Engineer: The target is a putative signal transducing protein from Gudongella, or possibly one domain of it. The site is a largely hydrophobic helical surface bordered by loops, and the binder is an antibody Fv, numbered sequentially along each chain.

Target sequence: MDDKLELVALTEVENEFVLGIVTAILKDNGIPFIIKNKGSGGYMRIVTGSSPYGSSIMVEKSMLERARELITPLIEE

Starting design: VH: QVQLVQSGSELKKPGASVKVSCKASGYTFTNSVLHWVRQAPGQGLEWMGWIIAKTGSTTYADDFKGRFVFSLDTSVSTAYLQISSLKAEDTAVYYCARDNLKKLTFPYWGQGTLVTVSS VL: DIVMTQSPLSLPVTPGEPASISCKSSQSWLSDEQLKKSLAWYLQKPGQSPQLLIYWASNRASGVPDRFSGSGSGTDFTLKISRVEAEDVGVYYCKQRNKGVAFGQGTKLEIK

Modelled complex:
């Protein structure tokens, strides 16, 4: 069986404020994540402190449903 | 329906402390970010910072780092603003507001709490 | 620091006439989409809390009359009222955010 970690997109965020809130909740709940910047977003974040093309928050596939349960009521309502 | 109901007006002397409450109803309290906004008499709206109801994590605007403390009691769905070492320039209406993180708006506001600091 | 600059700050209007309020953002480093999605307009009627009028620069909030419209590109945004009514009096604020939140100075709309 394939034991590799498979990262999948949890949500897309274009605002640094929302990014900070979602990642804080994931961290507090022990859900590993990485932030994938779109296009030249990584460079712009370093230079300006924000990503003009937005970011994807990636979680391990087995944690996706738990992560959705934590953040969807907050960001979709 | 979503409601934010704040505590009543306060009259304080310089150097005292005040604690303003903001009780939420009509939604799951821990599914919110709450903001505090100040409006001095005859002045505009001034963002003070926020608190994440799920974690208690706070962020303060630069001018409000120090004497201003946000807290909450999730058992009664209530957020608090505490101001210590009150000064005359703290005289203002203080609002709580609920964030809508999808729209990046404040669609729900408390009625405001007037805090008057006078000798 | 986010600075939102509104003009005019005082806007006397004859009932039935149009009104237009400008708002400029200091966040020139953001994309057009980020600027629009974080831009909202609020009305604070006399003695009341602020109420949401427009989100995402141009979308009316629920219950807001269609005489209110928002537009903008880049860092420049406009709120228009096609025909001002007496109930429209109050102070209008634009608001934008990134890591923090900033309100414009407010535009006081009055009936003359």
């Amino acid at each position: 069986m394939d034991d590799k970690l498979e990262l999948v997109a949890l949500t897309e965020v274009e605002n640094e404020f929302v990014l900070g809130i979602v990642t804080a909740i994931l961290k507090d709940n022990g859900i590993p994540f990485i932030i994938k910047n779109k296009g030249s977003g990584g460079y712009m974040r370093i230079v300006t402190g924000s990503s003009p093309y937005g970011s994807s928050i990636m979680v391990e596939k087995s944690m996706l449903e738990r992560a959705r349960e934590l953040i969807t009521p907050l960001i979709e309502e | 329906q979503v409601q934010l109901v704040q505590s009543g007006s306060e009259l304080k002397k310089p150097g005292a402390s005040v604690k303003v409450s903001c009780k939420a109803s009509g939604y799951t309290f821990t599914n919110s970010v709450l903001h505090w906004v100040r409006q001095a008499p005859g002045q505009g709206l001034e963002w003070m910072g926020w608190i994440i109801a799920k974690t208690g994590s706070t962020t303060y605007a630069d001018d409000f780092k120090g004497r201003f403390v946000f807290s909450l009691d999730t058992s009664v769905s209530t957020a608090y603003l505490q101001i210590s070492s009150l000064k005359a320039e703290d005289t203002a209406v203080y609002y709580c507001a609920r964030d809508n993180l999808k729209k990046l708006t404040f669609p729900y506001w408390g009625q405001g709490t007037l805090v008057t600091v006078s000798s | 620091d986010i600075v939102m600059t509104q003009s005019p700050l005082s806007l006397p209007v004859t009932p039935g006439e149009p009104a237009s309020i400008s708002c400029k953002s200091s966040q020139s480093w953001l994309s057009d989409e980020q600027l629009k999605k974080s831009l909202a307009w609020y009305l604070q009627k006399p003695g009341q809390s602020p109420q949401l009028l427009i989100y995402w620069a141009s979308n009316r909030a629920s219950g807001v009359p269609d005489r209110f419209s928002g537009s903008g590109s880049g860092t420049d945004f406009t709120l228009k009222i096609s025909r001002v009514e007496a109930e429209d009096v109050g102070v209008y604020y634009c608001k934008q955010r990134n890591k923090g939140v900033a309100f414009g100075q407010g535009t006081k709309l009055e009936i003359k």

How does this design sit on the site?

Analyst: Every structure and outcome here comes from a prediction model, and none has been measured. VH covers the hydrophobic surface, including the target's Phe17, Val18, Ile21, Leu74 and Ile75. VL meets the stretch from Glu14 to Phe17 and the target loop containing Ser51 and Pro52. Each mutant is built on and compared with the working design, meaning the best one so far.

Engineer: What does VL Leu30Glu do?

Analyst: Predicted binding is about the same, so the swap is not kept. Leucine and glutamate both only graze target Ser50 from this CDR-L1 position. Elsewhere, VL Glu33 no longer sits near the like charge of target Glu14, while VL Asn98 loses its packing against target Glu16, changes that may offset each other.

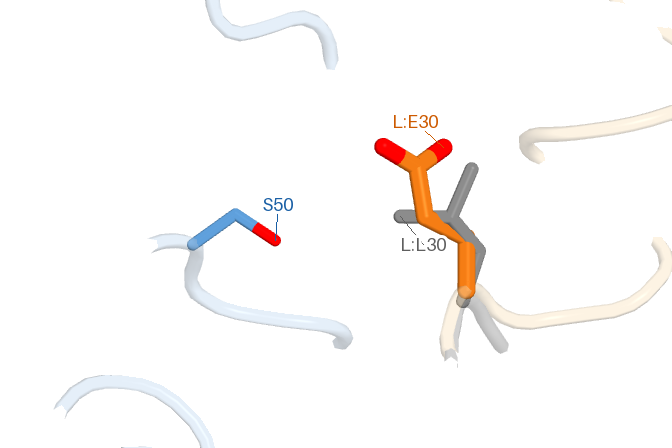
VL Leu30Glu near target Ser50, with the old side chain in gray, the new one in orange and the target in blue. Dashes in these pictures mark polar contacts in a single prediction; some don't hold up in repeat predictions, and the text doesn't count them.

Engineer: What about VH Leu101Met?

Analyst: This mutant is predicted to bind better and becomes the working design. In CDR-H3, the leucine rests against the target's Phe17, Val18, Ile21, Leu74 and Ile75. Methionine keeps all but Phe17, which VH Asp99 now meets. VH Val33 also gains target Leu74, though VL Asn98 stops packing against target Glu16. The longer, unbranched side chain may adapt more easily to this hydrophobic patch.

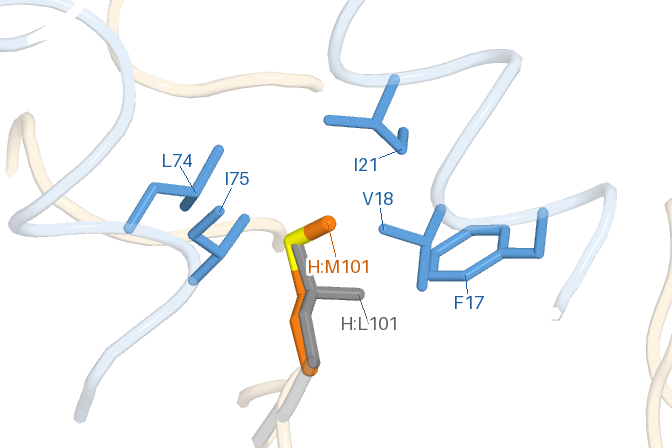
VH Leu101Met with target Phe17, Val18, Ile21, Leu74 and Ile75.

Engineer: How does VH Asn31Asp fare?

Analyst: The calculation disfavors it, and asparagine stays. Either residue lies against target Pro73 from CDR-H1, but the mutant loses the contact between VH Val33 and target Leu74. The added negative charge may also be unwelcome near the target's acidic end, Glu76 and Glu77.

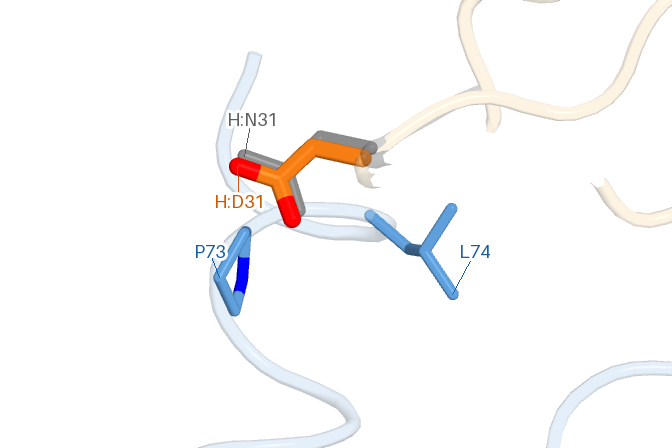
VH Asn31Asp with target Pro73 and Leu74.

Engineer: And VH Arg98Tyr together with VL Ser38Ala?

Analyst: That pair is predicted to bind worse and is dropped. Beforehand, VH Arg98 at the base of CDR-H3 has no consistent contact with the target, and VL Ser38 in CDR-L1 only brushes target Asn15. The mutant cannot be placed reliably, so its contacts are unknown. Loss of support for a binder loop is plausible, but neither swap can be singled out.

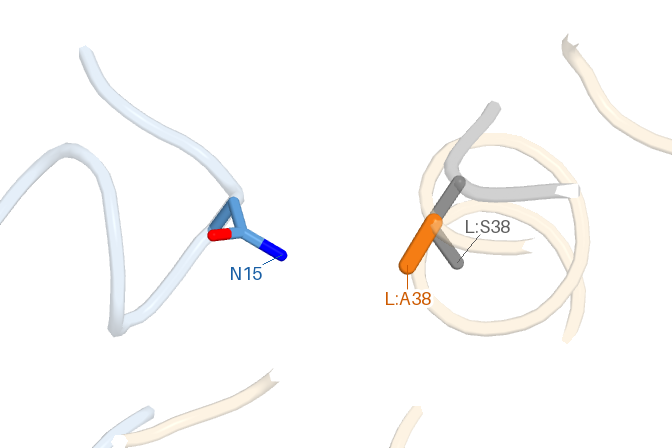
VL Ser38Ala with target Asn15.

Engineer: What happens with VH Lys102Arg?

Analyst: The calculation shows no real preference, so lysine remains. Both side chains skim the target's Ile75 and Glu76 from CDR-H3. The swap preserves the positive charge and adds no firm contact.

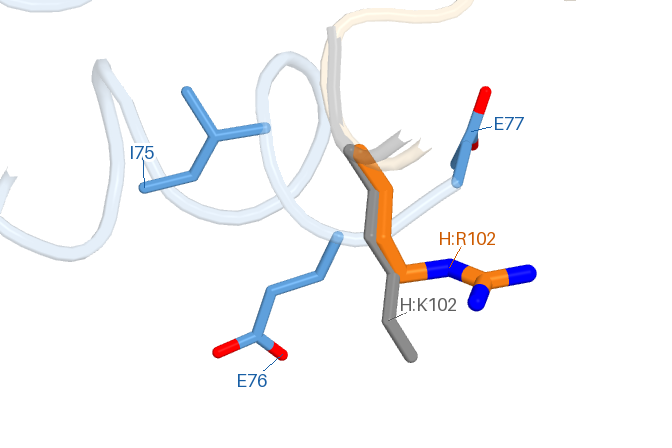
VH Lys102Arg with target Ile75, Glu76 and Glu77.

Engineer: What about VH Arg98Pro with VL Asn98Asp?

Analyst: Predicted binding is worse, and neither swap is kept. In the working design, VL Asn98 in CDR-L3 hydrogen bonds to the backbone of target Glu16, and its own backbone bonds to that of target Phe17. VH Arg98 has no stable partner on the target. The mutant's placement is too uncertain to read. Proline could distort CDR-H3, or aspartate, which lacks the amide donor, could sit poorly beside the acidic Glu16.

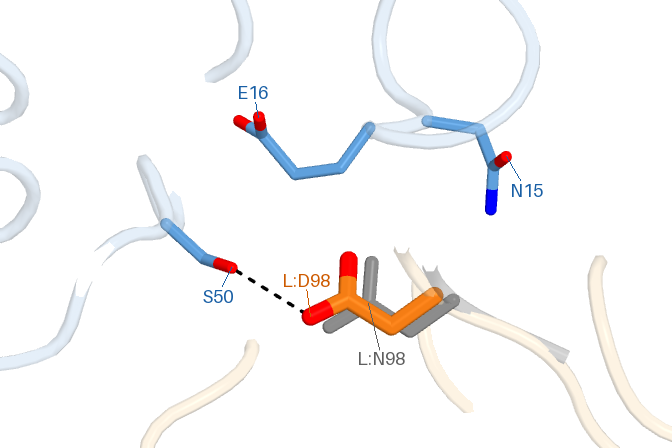
VL Asn98Asp with target Asn15, Glu16 and Ser50.

Engineer: And VL Asn98Ser on its own?

Analyst: It is predicted to bind about as well, leaving the working design unchanged. Serine keeps the backbone-to-backbone bond with target Phe17, which needs no particular side chain. The bond to target Glu16 goes, as does the one from the VL Arg97 backbone to target Asn15, so neither seems essential here.

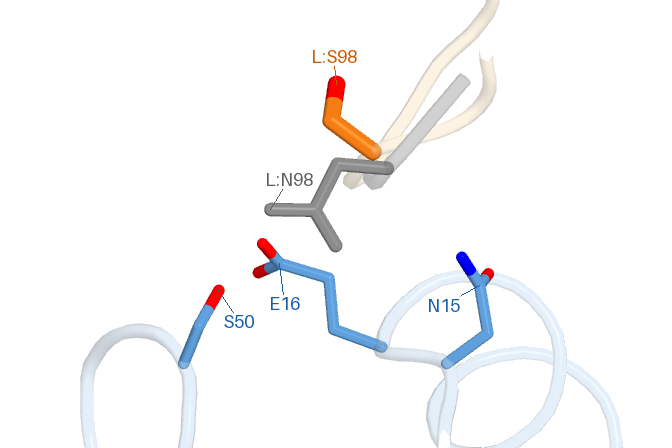
VL Asn98Ser with target Asn15, Glu16 and Ser50.

Engineer: How do VH Trp50Val and VH Lys54Val do together?

Analyst: They are disfavored by the calculation and set aside. Both sit in CDR-H2, where Trp50 covers the target's Phe17 and Ile21, and Lys54 leans on its Leu70. No dependable arrangement emerges for the mutant. Valine is probably too short to replace the indole ring or match the reach of lysine, though the cost of each swap is unknown.

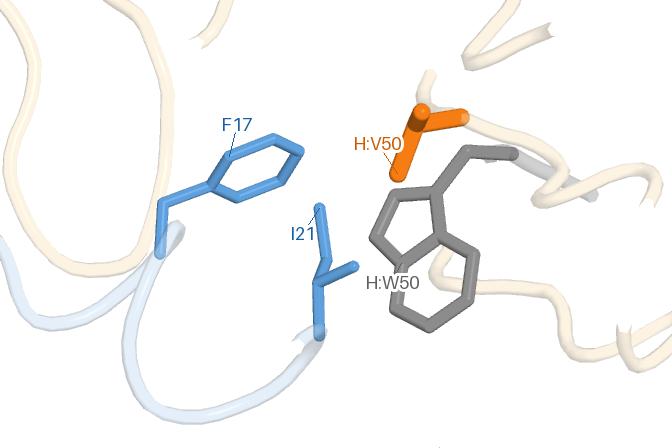
VH Trp50Val with target Phe17 and Ile21.

Engineer: What about VH Ser57Lys with VH Thr58Pro?

Analyst: The calculation favors this mutant, and both swaps enter the working design. The contacts do not readily explain why. Of these CDR-H2 residues, only Ser57 even grazes the target, at Asp28, and neither replacement makes a lasting contact. Elsewhere, VH Lys54 gains target Ile25 while VH Val33 loses target Leu74. Proline might stiffen the loop, or lysine might suit the acidic target, but the credit belongs to the pair.

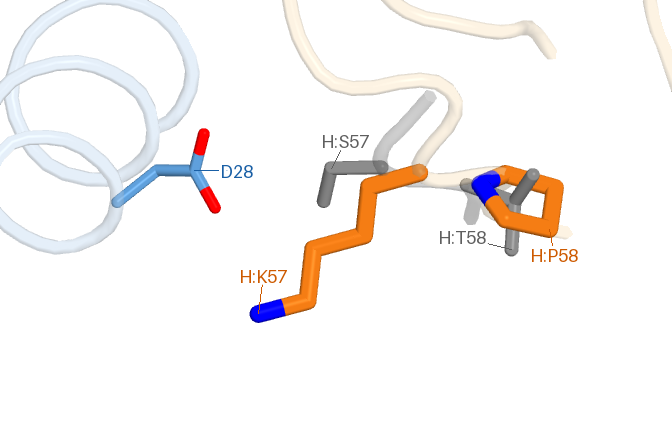
VH Ser57Lys and Thr58Pro with target Asp28.

Engineer: What does VH Asp99Ala do?

Analyst: It makes little difference to predicted binding and is not adopted. The CDR-H3 aspartate lies against target Phe17, and alanine gives up that contact. VH Val33 meets the ring instead, which may compensate. A salt bridge between VL Lys99 and target Glu16 also disappears.

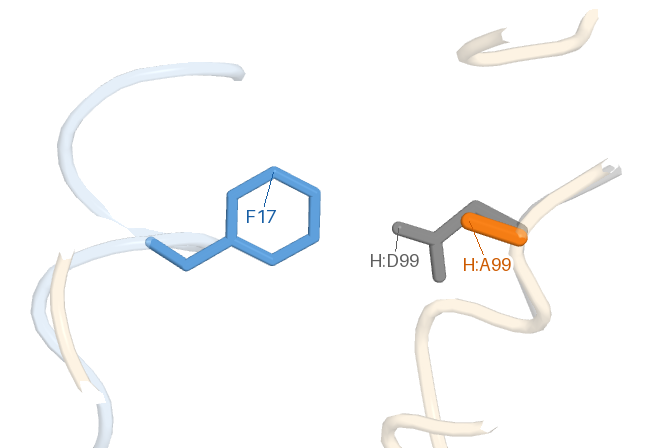
VH Asp99Ala with target Phe17.

Engineer: How does VH Lys102Arg fare on this working design?

Analyst: It again comes out level in the calculation, so lysine stays. Arginine has the same glancing contact with target Ile75 and Glu76. The bridge from VL Lys99 to target Glu16 is lost here too, without an evident penalty.

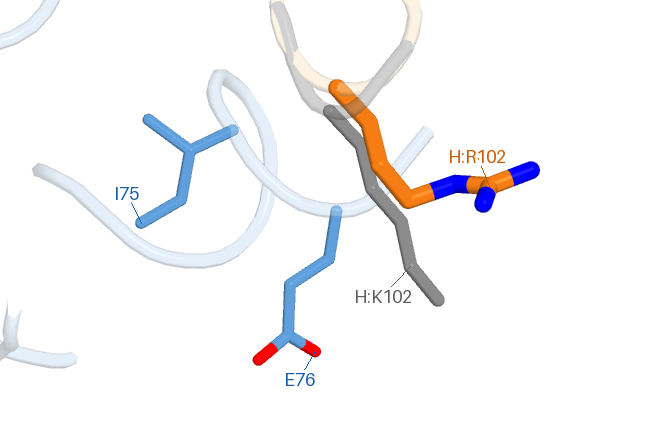
VH Lys102Arg with target Ile75 and Glu76.

Engineer: And VH Thr55Ile?

Analyst: Better binding is predicted, and the swap is carried forward. From CDR-H2, threonine touches the target's Ile25 and Asp28. Isoleucine keeps both and adds Ala24 on the same helix. It is branched like threonine but larger and without the hydroxyl, which probably suits this mostly nonpolar face. The gain comes despite the loss of the VL Lys99 bridge to target Glu16.

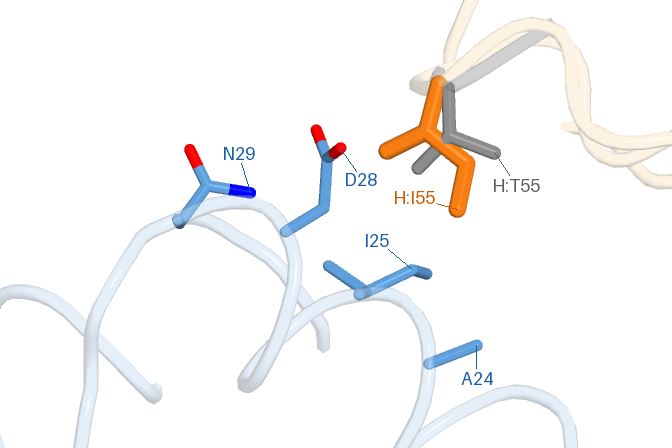
VH Thr55Ile with target Ala24, Ile25, Asp28 and Asn29.

Engineer: What happens with VL Arg97Thr?

Analyst: This mutant is favored by the calculation and becomes the working design. Both residues lie against target Phe17 from CDR-L3, but with threonine the backbone regains a hydrogen bond to target Asn15 that the starting design has. VL Asn98 gains a bond to target Ser50, and VL Glu33 is no longer close to the like charge of target Glu14. A smaller side chain may let the VL loops settle more comfortably.

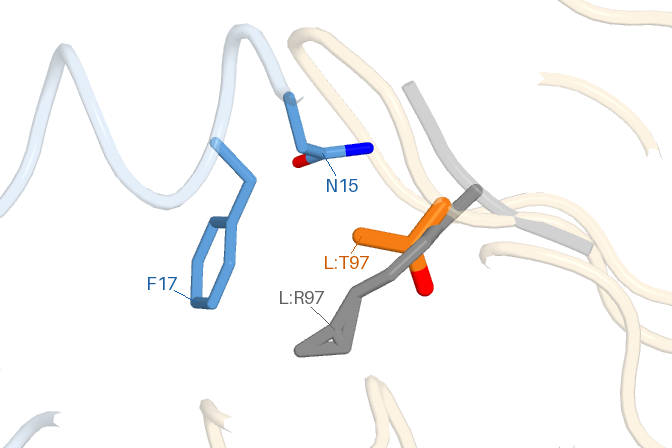
VL Arg97Thr with target Asn15 and Phe17.

Engineer: With that in place, what does VH Lys102Arg do?

Analyst: Predicted binding is still about the same, and lysine is retained. This time arginine trades the light touch on target Ile75 and Glu76 for a salt bridge with Glu77. A charge pair at the end of a chain is probably mobile and exposed to water, which could explain why it adds so little.

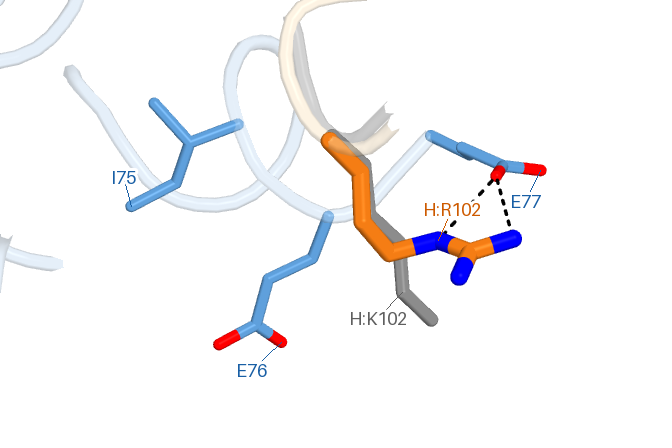
VH Lys102Arg beside target Ile75, Glu76 and Glu77.

Engineer: What about VH Val33Tyr with VH Ile52Lys?

Analyst: This mutant is predicted to bind far worse and is discarded. Val33 in CDR-H1 fits against target Ile21 and Leu74, and Ile52 in CDR-H2 against target Ile21 and Ile25. After the swaps, the Fv has no trustworthy position on the target. Tyrosine may be too bulky, and lysine may bury a charge among hydrophobic residues. Either or both could be responsible.

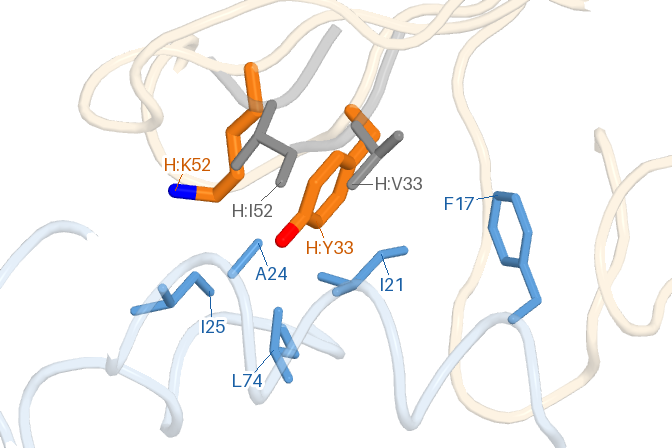
VH Val33Tyr and Ile52Lys with target Phe17, Ile21, Ala24, Ile25 and Leu74.

Engineer: How does VH Ser32Gly fare?

Analyst: The calculation is indifferent, so serine stays. This CDR-H1 residue only brushes target Leu74. Glycine loses that touch while VH Lys54 picks up the same leucine, suggesting that the serine side chain contributes little.

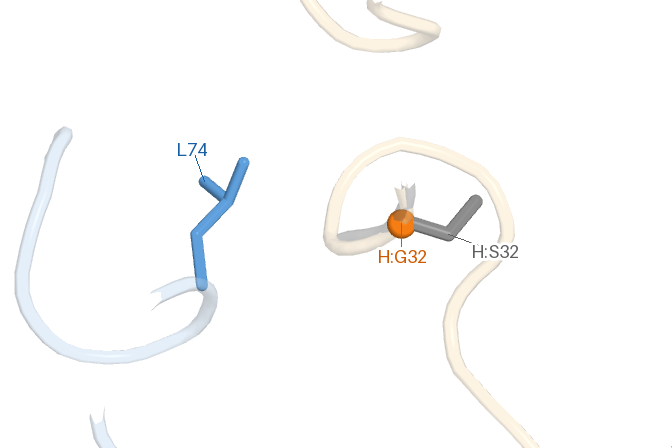
VH Ser32Gly with target Leu74.

Engineer: And VH Ser32Ala with VH Lys54Tyr?

Analyst: Together they are predicted to bind worse, and neither is kept. Alanine grazes target Leu74 just as serine does, while tyrosine keeps the lysine's contact with target Leu70 and adds Ile25. These contacts do not account for the decline. Removing a positive charge that faces an acidic target might matter, but neither swap appears alone.

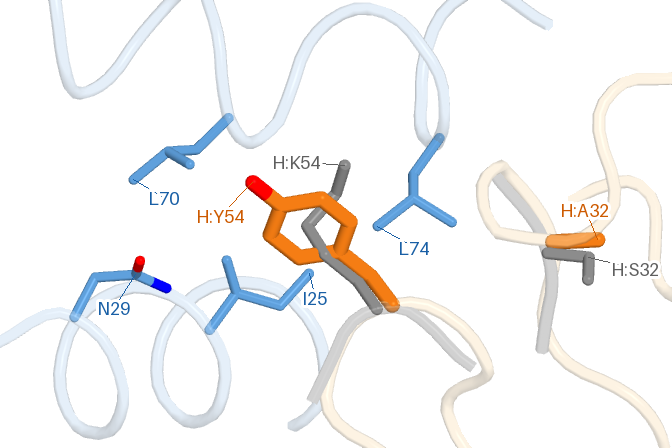
VH Lys54Tyr and Ser32Ala with target Ile25, Asn29, Leu70 and Leu74.

Engineer: What does VL Asn98His do?

Analyst: It is predicted to bind about equally well, so asparagine remains. Histidine preserves the packing against target Glu16, the bond to Ser50 and the backbone pairing with Phe17. It loses the bond to the Glu16 backbone, but touches and hydrogen bonds to target Asn15, apparently an even trade.

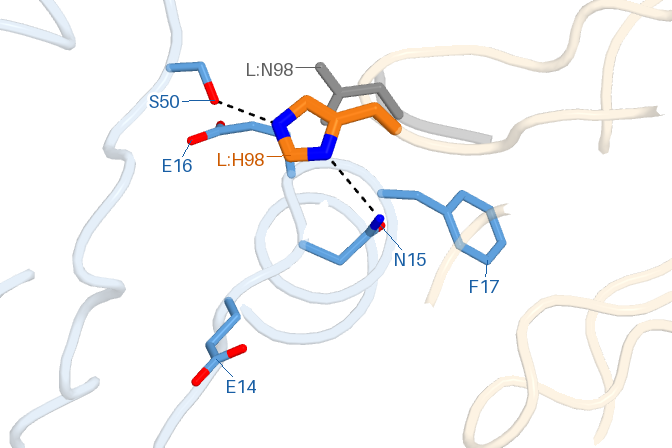
VL Asn98His with target Glu14, Asn15, Glu16, Phe17 and Ser50.

Engineer: Which design is best overall?

Analyst: It is the one carrying VH Thr55Ile, Ser57Lys, Thr58Pro and Leu101Met, plus VL Arg97Thr. It is predicted to bind far better than the starting design, and its interface is modelled with confidence.

Final design: VH: QVQLVQSGSELKKPGASVKVSCKASGYTFTNSVLHWVRQAPGQGLEWMGWIIAKIGKPTYADDFKGRFVFSLDTSVSTAYLQISSLKAEDTAVYYCARDNMKKLTFPYWGQGTLVTVSS VL: DIVMTQSPLSLPVTPGEPASISCKSSQSWLSDEQLKKSLAWYLQKPGQSPQLLIYWASNRASGVPDRFSGSGSGTDFTLKISRVEAEDVGVYYCKQTNKGVAFGQGTKLEIK

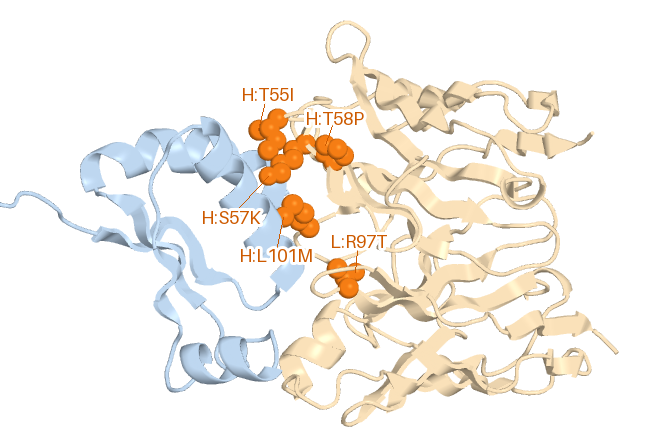
The whole final complex, with the target in pale blue, the binder in pale orange and the side chains that differ from the start as orange spheres.

Engineer: So what does this target want from a binder?

Analyst: The predictions favor well-fitted nonpolar side chains over its helices. A flexible methionine at VH 101 spans the target's Val18, Ile21, Leu74 and Ile75, and isoleucine at VH 55 covers its Ala24, Ile25 and Asp28. VH Val33, Trp50 and Ile52 gather around target Ile21, while VH His35 and Trp50 meet target Phe17.

On the VL side, they favor threonine over arginine at position 97, also against target Phe17. Polar residues serve the neighboring backbone and loops. VL Gln34 bonds to the backbone of target Glu14 and Ser51, and VL 98 keeps its backbone bond to target Phe17 as asparagine, serine or histidine. VH Lys57 and Pro58 are favored as a pair, without steady contact of their own.

The calculation argues against aspartate at VH 31 and, most strongly, against adding bulk at VH 33 together with charge at VH 52. Every mutant replacing VH Trp50, Lys54 or Arg98 is also disfavored, although each carries a second swap, so keeping them is a precaution. Salt bridges to the target's Glu16 and Glu77 seem to matter little, and the predictions give more reason to refine the hydrophobic fit than to add charge pairs at the rim.